# Nanobody mutations at the interface with TusB/DsrH

The target is the sulfur relay protein TusB/DsrH from Methylococcales, possibly a single domain of it.

Target sequence: MLHLVFQSPIETAILERSDSGDVIVFLENSVLRILQKGALSDSLSRQLTTNRLCVLSDDISVRGIMAEELVKGIEVIDYAELVDLTIKNTVIQSWC

Starting nanobody, numbered sequentially along the chain: DVQLVESGGGLVQPGGSLRLSCAASGDITYILYMGWYRQAPGKQRELVATIFSRDYILYADSVKGRFTISRDNAKNTVYLQMNSLRPEDTAVYYCNALVRTSDGRYKQYWGQGTLVTVSS

Computed backbone of the complex, before any changes:
């Protein structure tokens, strides 16, 4: 299952409810919640053991976030990779 | 539900041009992206071009500089201007969109395809 996460307030609930083998893509303001120094860093590290976590490059770039500031193991993807994920996953949940 | 309807395919000589159109209608609250894929006989479907709601545009390397994608948001319509066509561009071209429907979920939609044949 693919999860598209746009907003900061709901990503904690998503991390608690995602199943093993899911792909989670952080978009827009939710990218502020995936920083190494942030409150969710331990939860995100645990999720990376069973799930693939991604962030759109454009969304971190426009917010001045560098890839090394993110929780280790989160993949930085581009728009082409985002399109590919949306095609390969028949069930897509959005979180606003 | 959502429907994508393509038009503009046909037979054209090498070096020629065609313009494809795709209109989306139905249960649409938002379109994250629209674009085009193509499939030649015996080959896998491949991305040609995609335009995002944020006006970010992707092209396959094989079509860069020859094809131009554009959109009319008022009509939920995307266009593909194909210039300097080559025989290897011969394929069925499929419109594709990622659409948010009234249930709040994103779903993939595909048109039925339009044939483009580039042959002398």
């Amino acid at each position: 299952m693919l999860h598209l996460v746009f907003q900061s307030p709901i990503e904690t609930a998503i991390l608690e409810r995602s199943d093993s083998g899911d792909v989670i893509v952080f978009l827009e303001n939710s990218v502020l919640r995936i920083l190494q120094k942030g409150a969710l860093s331990d939860s995100l590290s645990r999720q990376l053991t069973t799930n693939r976590l991604c962030v759109l490059s454009d969304d971190i770039s426009v917010r001045g976030i560098m890839a090394e500031e993110l929780v280790k193991g989160i993949e930085v993807i581009d728009y082409a990779e985002l399109v590919d994920l949306t095609i390969k996953n028949t069930v897509i949940q959005s979180w606003c | 539900d959502v429907q994508l309807v393509e038009s503009g395919g046909g037979l054209v000589q090498p070096g020629g041009s065609l313009r494809l159109s795709c209109a989306a209608s139905g249960d649409i609250t938002y379109i994250l992206y629209m674009g085009w894929y193509r499939q030649a006989p015996g080959k896998q479907r491949e991305l040609v071009a995609t335009i995002f709601s944020r006006d970010y545009i992707l092209y396959a390397d094989s079509v860069k500089g020859r094809f131009t994608i554009s959109r009319d948001n008022a009509k939920n319509t995307v266009y593909l201007q194909m210039n300097s066509l080559r025989p290897e561009d011969t394929a069925v071209y499929y419109c594709n969109a990622l659409v948010r429907t009234s249930d709040g979920r994103y779903k993939q939609y595909w048109g039925q395809g339009t044939l483009v044949t580039v042959s002398s």

All structures and outcomes here are computational predictions, and none is a laboratory measurement.

## The CDR3 tip and CDR2

The first mutant is R100->L + R105->F, both in the binder's CDR3. R100 only grazes target C96, while R105 hydrogen-bonds to target Q93. The pair appears to improve predicted binding and becomes the current lead. L100 brushes target S94, F105 rests against the target's strand residues V91 and Q93, and binder Y106 gains contact with target L4. A broad nonpolar ring may suit this strand better than a flexible, charged chain, although the mutations are not tested separately.

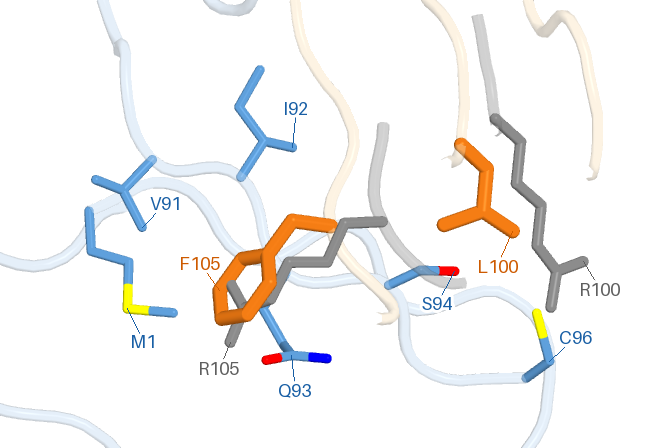
R100->L + R105->F near target V91, Q93, S94 and C96, with old side chains in gray, new ones in orange and target residues in blue. Only one of the repeated predictions is pictured each time, with dashes for its possible hydrogen bonds; the text counts only contacts that most of the models share.

L58->N alters a CDR2 leucine that lies against Y79 and A80 of a target helix. The modeled complex suggests that it loosens binding relative to the current lead, so L58 stays. Asparagine loses Y79 and scarcely reaches A80. Its polar amide is probably a poor match for an aromatic ring and a methyl group.

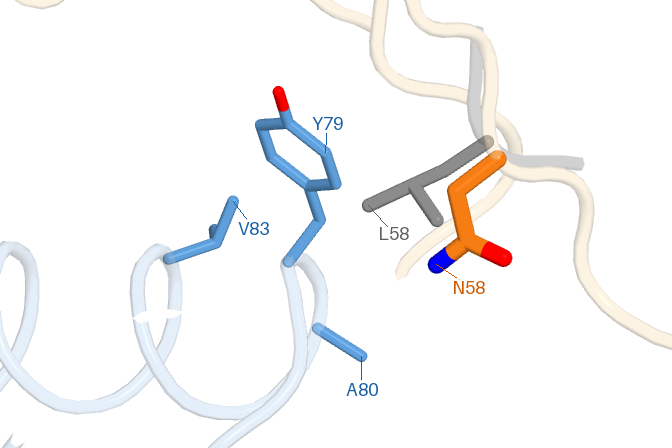
L58->N beside target Y79, A80 and V83.

R54->N + I57->R also falls in CDR2. R54 forms a salt bridge with target D59 and a hydrogen bond to target Y79, whereas I57 has no lasting contact. The predicted effect is beneficial, and this mutant becomes the current lead. N54 keeps the bond to Y79 without the salt bridge, and R57 stays clear of the target. The charge pair thus seems dispensable, but the contacts do not explain the gain.

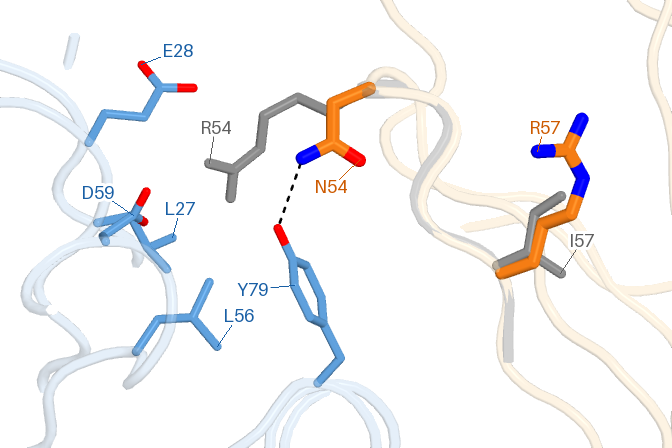
R54->N + I57->R, with target E28, D59 and Y79.

N54->F + N96->R replaces the asparagine bonded to target Y79 and a CDR3 asparagine that lightly touches target I87. In the presence of these mutations, predicted binding is greatly diminished, and both are dropped. The mutant has no reliably modeled binding mode. Phenylalanine cannot supply the hydrogen bond, and arginine may crowd the nonpolar I87; either could be responsible.

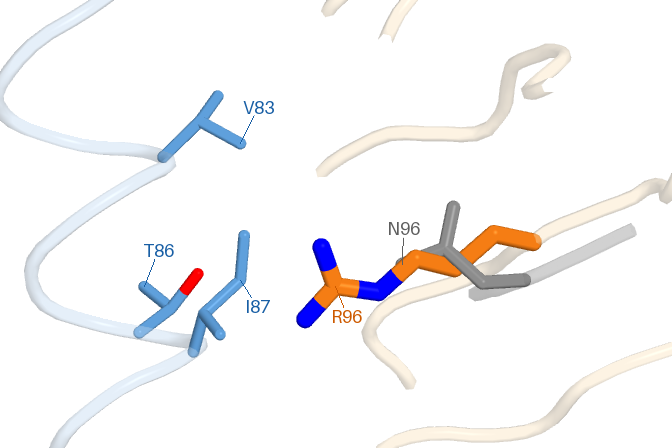
N96->R near target V83, T86 and I87.

T50->S + F105->V shortens a CDR2 residue that grazes target V83 and the CDR3 ring lying on target V91 and Q93. The pair appears to impair predicted binding and is not kept. S50 has no steady contact, while V105 loses V91 and only skims target I92 and Q93. Reduced nonpolar coverage at one or both sites is the likely cost.

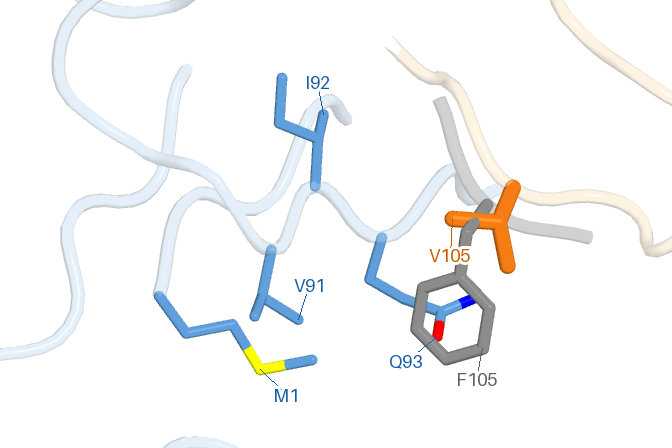
F105->V beside target V91, I92 and Q93.

## Contacts along the target's strands and helix

L58->I + Y106->L combines a CDR2 and a CDR3 mutation. L58 contacts target Y79 and A80. Y106 covers target L4, F6, I92 and S94, and its backbone hydrogen-bonds with that of I92. The modeled complex suggests looser binding than in the current lead, which is retained. I58 preserves the leucine's contacts, and binder F52 gains target L82. L106 keeps the backbone bond and most of the packing but loses F6, so the missing contact between aromatic rings may account for the decline.

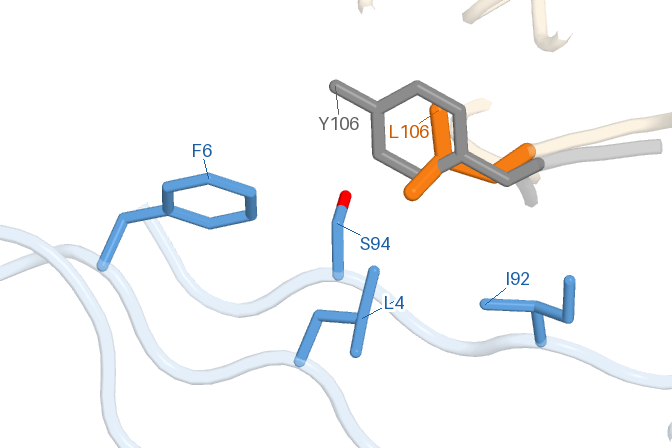
Y106->L among target L4, F6, I92 and S94.

Q108->Y replaces a CDR3 glutamine that hydrogen-bonds to target T86, including its backbone, and leans on target I87. The predicted effect is strongly detrimental, and Q108 stays. Tyrosine still touches I87 but makes no bond to T86, and the binder's framework residue W110 loses its own contact with I87. This site on the helix apparently needs the flexible amide, whose bonding geometry a rigid phenol cannot reproduce.

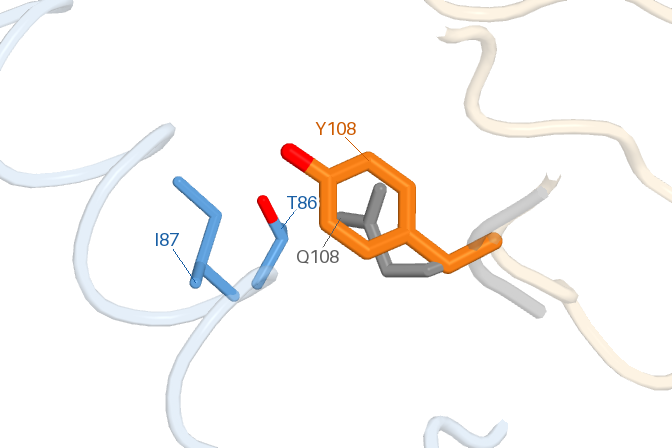
Q108->Y beside target T86 and I87.

Y33->H + T50->Q alters CDR1 and CDR2. Y33 lies against target V83 and T86 and hydrogen-bonds to T86, while T50 just reaches V83. With these mutations, predicted binding falls sharply, and neither is carried forward. No dependable pose emerges. Histidine may be too short to replace tyrosine, or glutamine too large and polar beside V83.

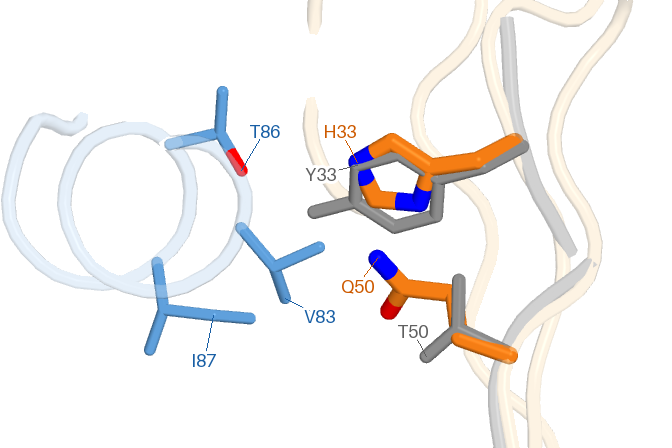
Y33->H + T50->Q near target V83, T86 and I87, with the mutant superimposed on the earlier design's pose.

Y106->F removes only the hydroxyl from the CDR3 ring that covers target L4, F6, I92 and S94. It appears to improve predicted binding and gives a new current lead. F106 retains all of that packing and the backbone bond with I92, and binder G104 gains a backbone-to-backbone hydrogen bond with target S94. The hydroxyl had no evident partner, so removing it plausibly lets the ring and loop settle better on this largely nonpolar patch.

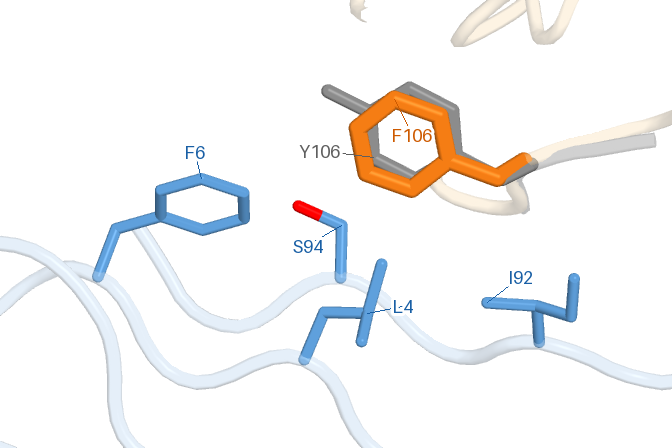
Y106->F among target L4, F6, I92 and S94.

F52->Y + G104->A adds a hydroxyl in CDR2 and a methyl group in CDR3. F52 sits on target Y79 and V83, and the G104 backbone hydrogen-bonds to target Q93 and S94. The modeled complex suggests much looser binding, so the current lead stands. Y52 adds contact with target L82 and a bond to the Y79 backbone, and A104 keeps the glycine's bonds, but binder L58 loses Y79. The contacts do not readily explain so large a decline. Displaced CDR2 packing or strain at the former glycine may contribute.

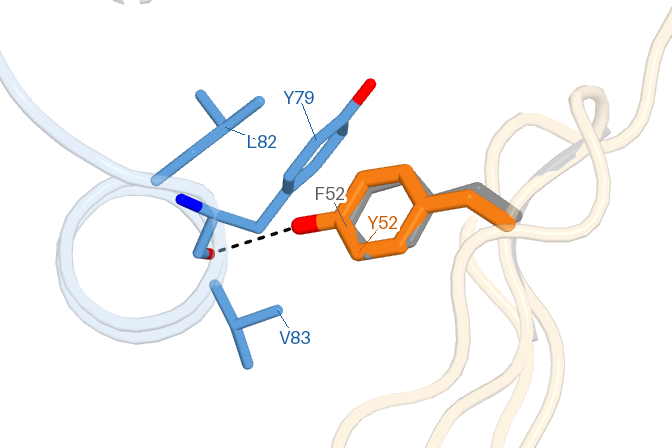
F52->Y beside target Y79, L82 and V83.

## CDR1 and its neighboring loops

Y30->S + T101->L changes a CDR1 and a CDR3 residue, neither in steady contact with the target. The predicted effect is beneficial, and the mutant becomes the current lead. The new side chains also stay off the target, but binder F105 now reaches target M1. Any benefit is presumably indirect, perhaps through loop shape, and cannot be assigned to either mutation.

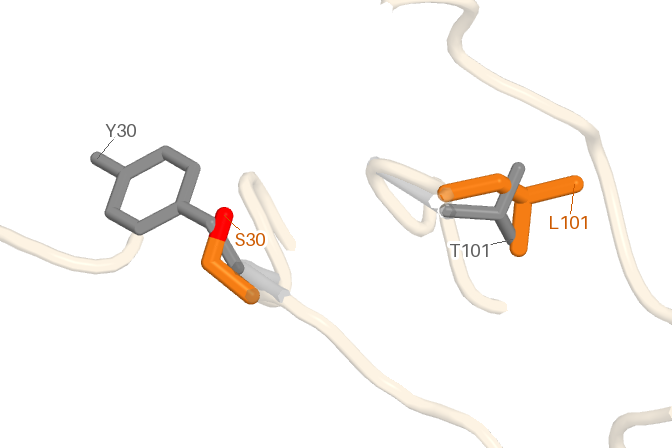
Y30->S + T101->L, with no target residue near enough to be drawn.

L98->K + F106->N replaces the CDR3 residues that rest on target T86 and on the target's L4, F6, I92 and S94 patch, respectively. In their presence, predicted binding is greatly diminished, and the pair is discarded. The mutant cannot be placed on the target with confidence. Putting a charge and an amide where nonpolar side chains were packed probably weakens the helix and strand contacts together.

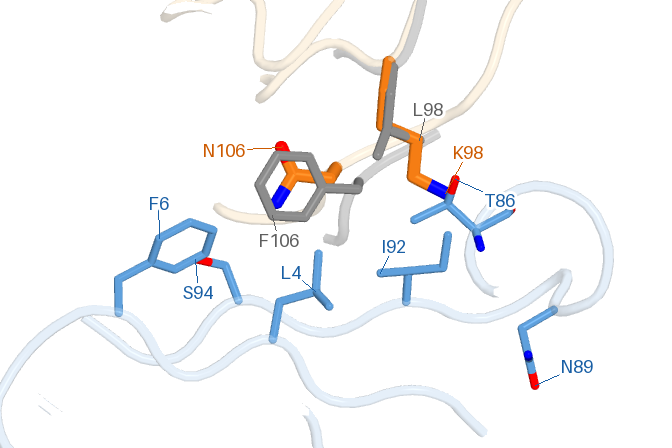
L98->K + F106->N near target L4, F6, T86, I92 and S94, with the mutant superimposed on the earlier design's pose.

L32->W + F106->S alters CDR1 L32, which touches target F6, and the CDR3 ring that shares this partner. The pair appears to impair predicted binding and is not adopted. W32 spreads across target L4, F6, L27 and L82, and binder Q108 gains a bond to target T86. S106 keeps its I92 contacts and hydrogen-bonds to target S94 but loses L4 and F6. Tryptophan may partly fill the space the ring vacates, without fully compensating.

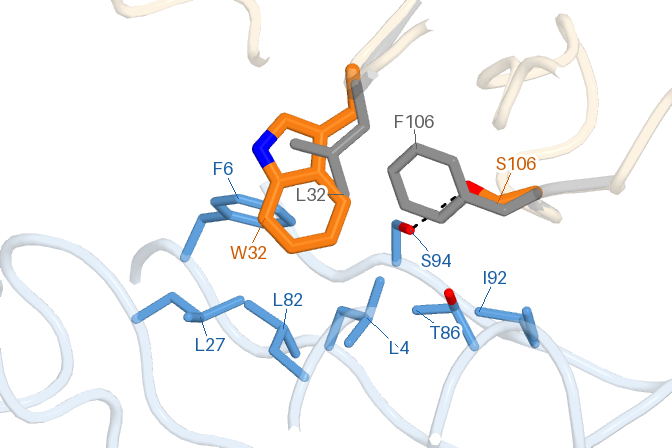
L32->W + F106->S among target L4, F6, L27, L82, I92 and S94.

G104->T + F106->I introduces β-branched residues into CDR3, where G104 pairs with the backbone of target S94 and F106 with that of I92 while covering L4 and F6. The modeled complex suggests far looser binding, and the current lead is unchanged. These backbone bonds survive, and binder D103 adds one to S94. However, I106 loses L4 and F6, binder F105 loses target M1 and V91, and binder L58 loses target Y79. Backbone pairing seems insufficient without the surrounding side-chain packing.

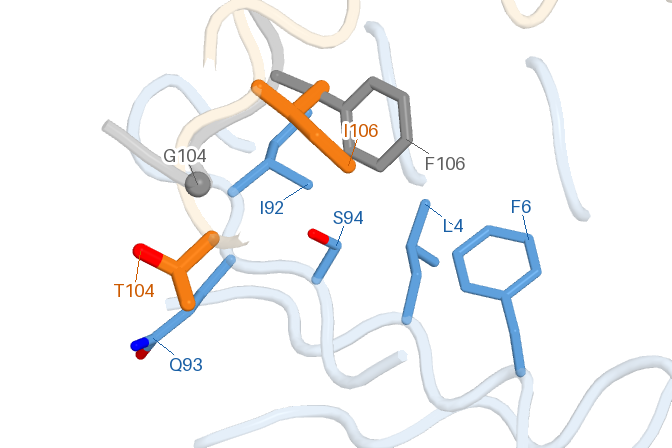
G104->T + F106->I beside target L4, F6, I92, Q93 and S94.

Y33->P + T50->L replaces the tyrosine on target V83 and T86 and the threonine at the edge of V83. The predicted effect is strongly detrimental, and both are left behind. L50 sits against V83, but P33 has no lasting contact. Binder L58, F105 and W110 also lose target Y79, M1 and I87, respectively. Such scattered losses suggest that the whole binder shifts, possibly because Y33 no longer braces it against the helix.

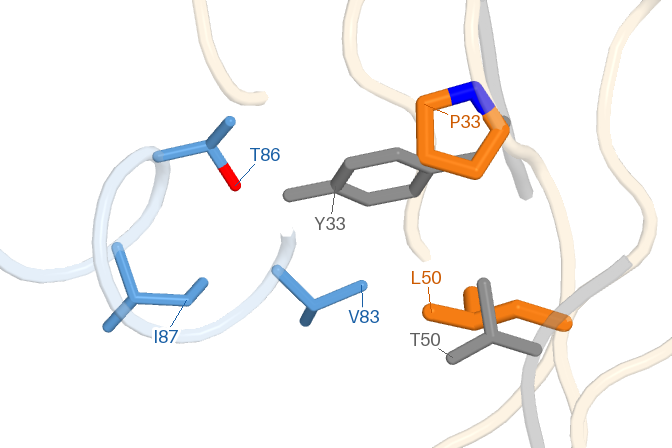
Y33->P + T50->L near target V83, T86 and I87.

Y33->R + F106->N exchanges the ring on target V83 and T86 and the ring on the patch around target F6. With these mutations, predicted binding is much reduced, and the current lead is kept. R33 still touches V83 and bonds to T86 but no longer packs against T86. N106 keeps I92 and bonds to target S94 while losing L4 and F6, and binder Q108 gains contact with target I87. Hydrogen bonds apparently do not make up for the lost aromatic surfaces.

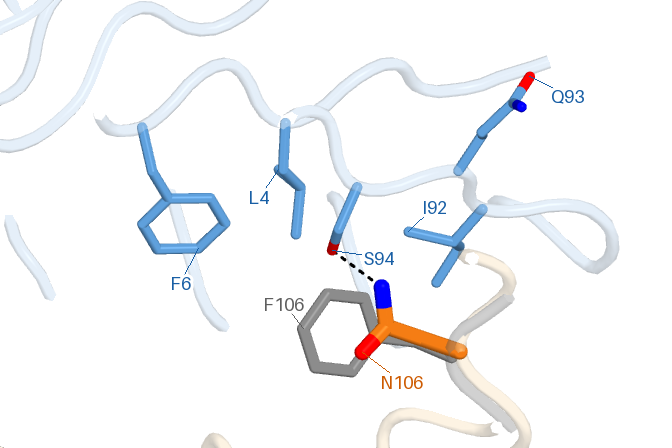
F106->N among target L4, F6, I92 and S94.

Y33->Q + L98->F changes binder residues that both press on target T86, with Y33 also bonding to it and covering V83. The pair appears to impair predicted binding severely and is set aside. The modeled pose is too uncertain to assign contacts. Glutamine lacks the tyrosine's flat surface, and phenylalanine may be too bulky beside T86, but their effects cannot be separated.

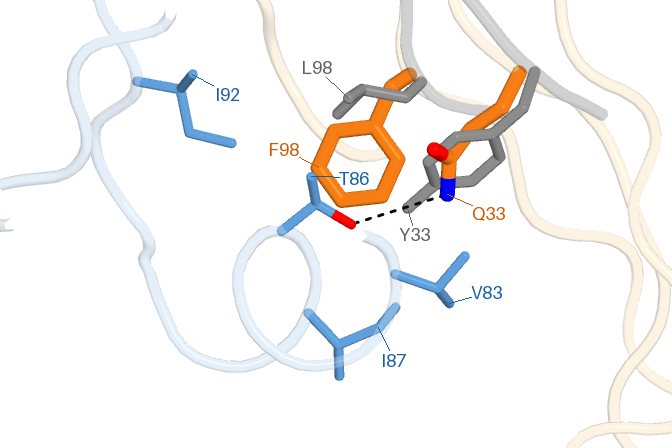
Y33->Q + L98->F near target V83, T86, I87 and I92.

L32->H replaces the CDR1 leucine that lies against target F6. The modeled complex suggests looser binding, so L32 stays. Histidine still contacts F6, and binder Q108 gains a bond to target T86, but binder L58 loses target Y79. The more polar imidazole probably suits this nonpolar corner less well than leucine.

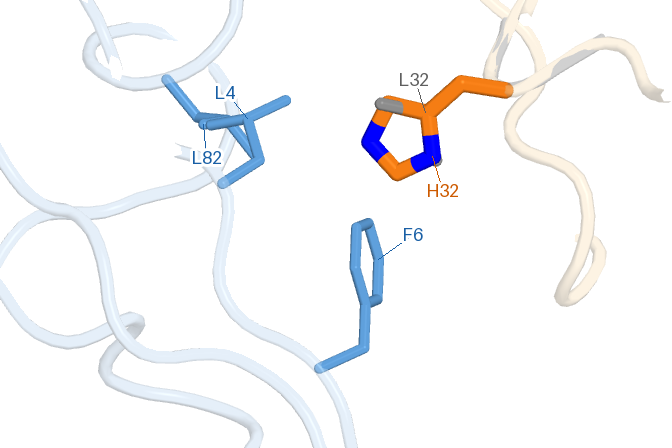
L32->H beside target L4, F6 and L82.

## The interface as a whole

The best design carries Y30->S + R54->N + I57->R + R100->L + T101->L + R105->F + Y106->F. It is predicted to bind far better than the starting nanobody, with a confidently modeled interface.

Final sequence: DVQLVESGGGLVQPGGSLRLSCAASGDITSILYMGWYRQAPGKQRELVATIFSNDYRLYADSVKGRFTISRDNAKNTVYLQMNSLRPEDTAVYYCNALVLLSDGFFKQYWGQGTLVTVSS

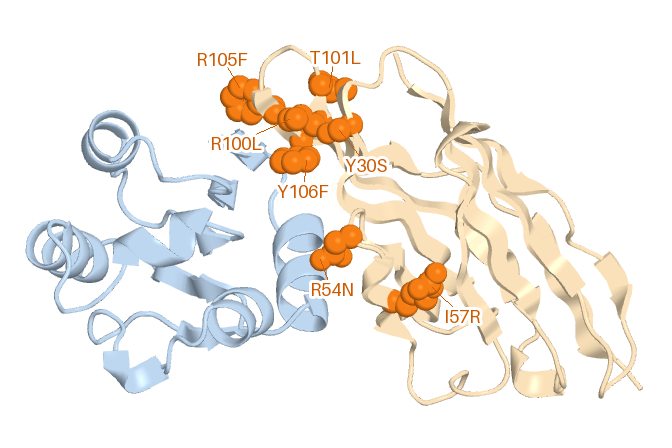
The final complex, with the target in pale blue, the binder in pale orange and side chains that differ from the start as orange spheres.

On the target's strands, the predictions favor aromatic, nonpolar side chains supported by backbone pairing. Binder F106 covers target L4, F6, I92 and S94, F105 covers M1, V91 and Q93, and L32 adds nonpolar contact with F6. The backbones of binder G104 and F106 pair with target S94 and I92.

On the helix, they favor nonpolar packing with well-placed hydrogen bonds. Binder F52, Y56 and L58 surround target Y79, with neutral N54 bonding to it. Binder Y33 spans target V83 and T86, L98 rests on T86, the Q108 amide bonds to the T86 backbone, and W110 covers I87. A salt bridge to target D59 appears unnecessary.

The clearest changes to avoid, each predicted to be harmful on its own, are asparagine at binder position 58, histidine at 32 and tyrosine at 108. Every mutant that replaces Y33 or G104, or removes the ring at 105 or 106, also fares worse, although each carries a second mutation. Overall, the predictions favor keeping the aromatic packing intact over trading it for additional hydrogen bonds.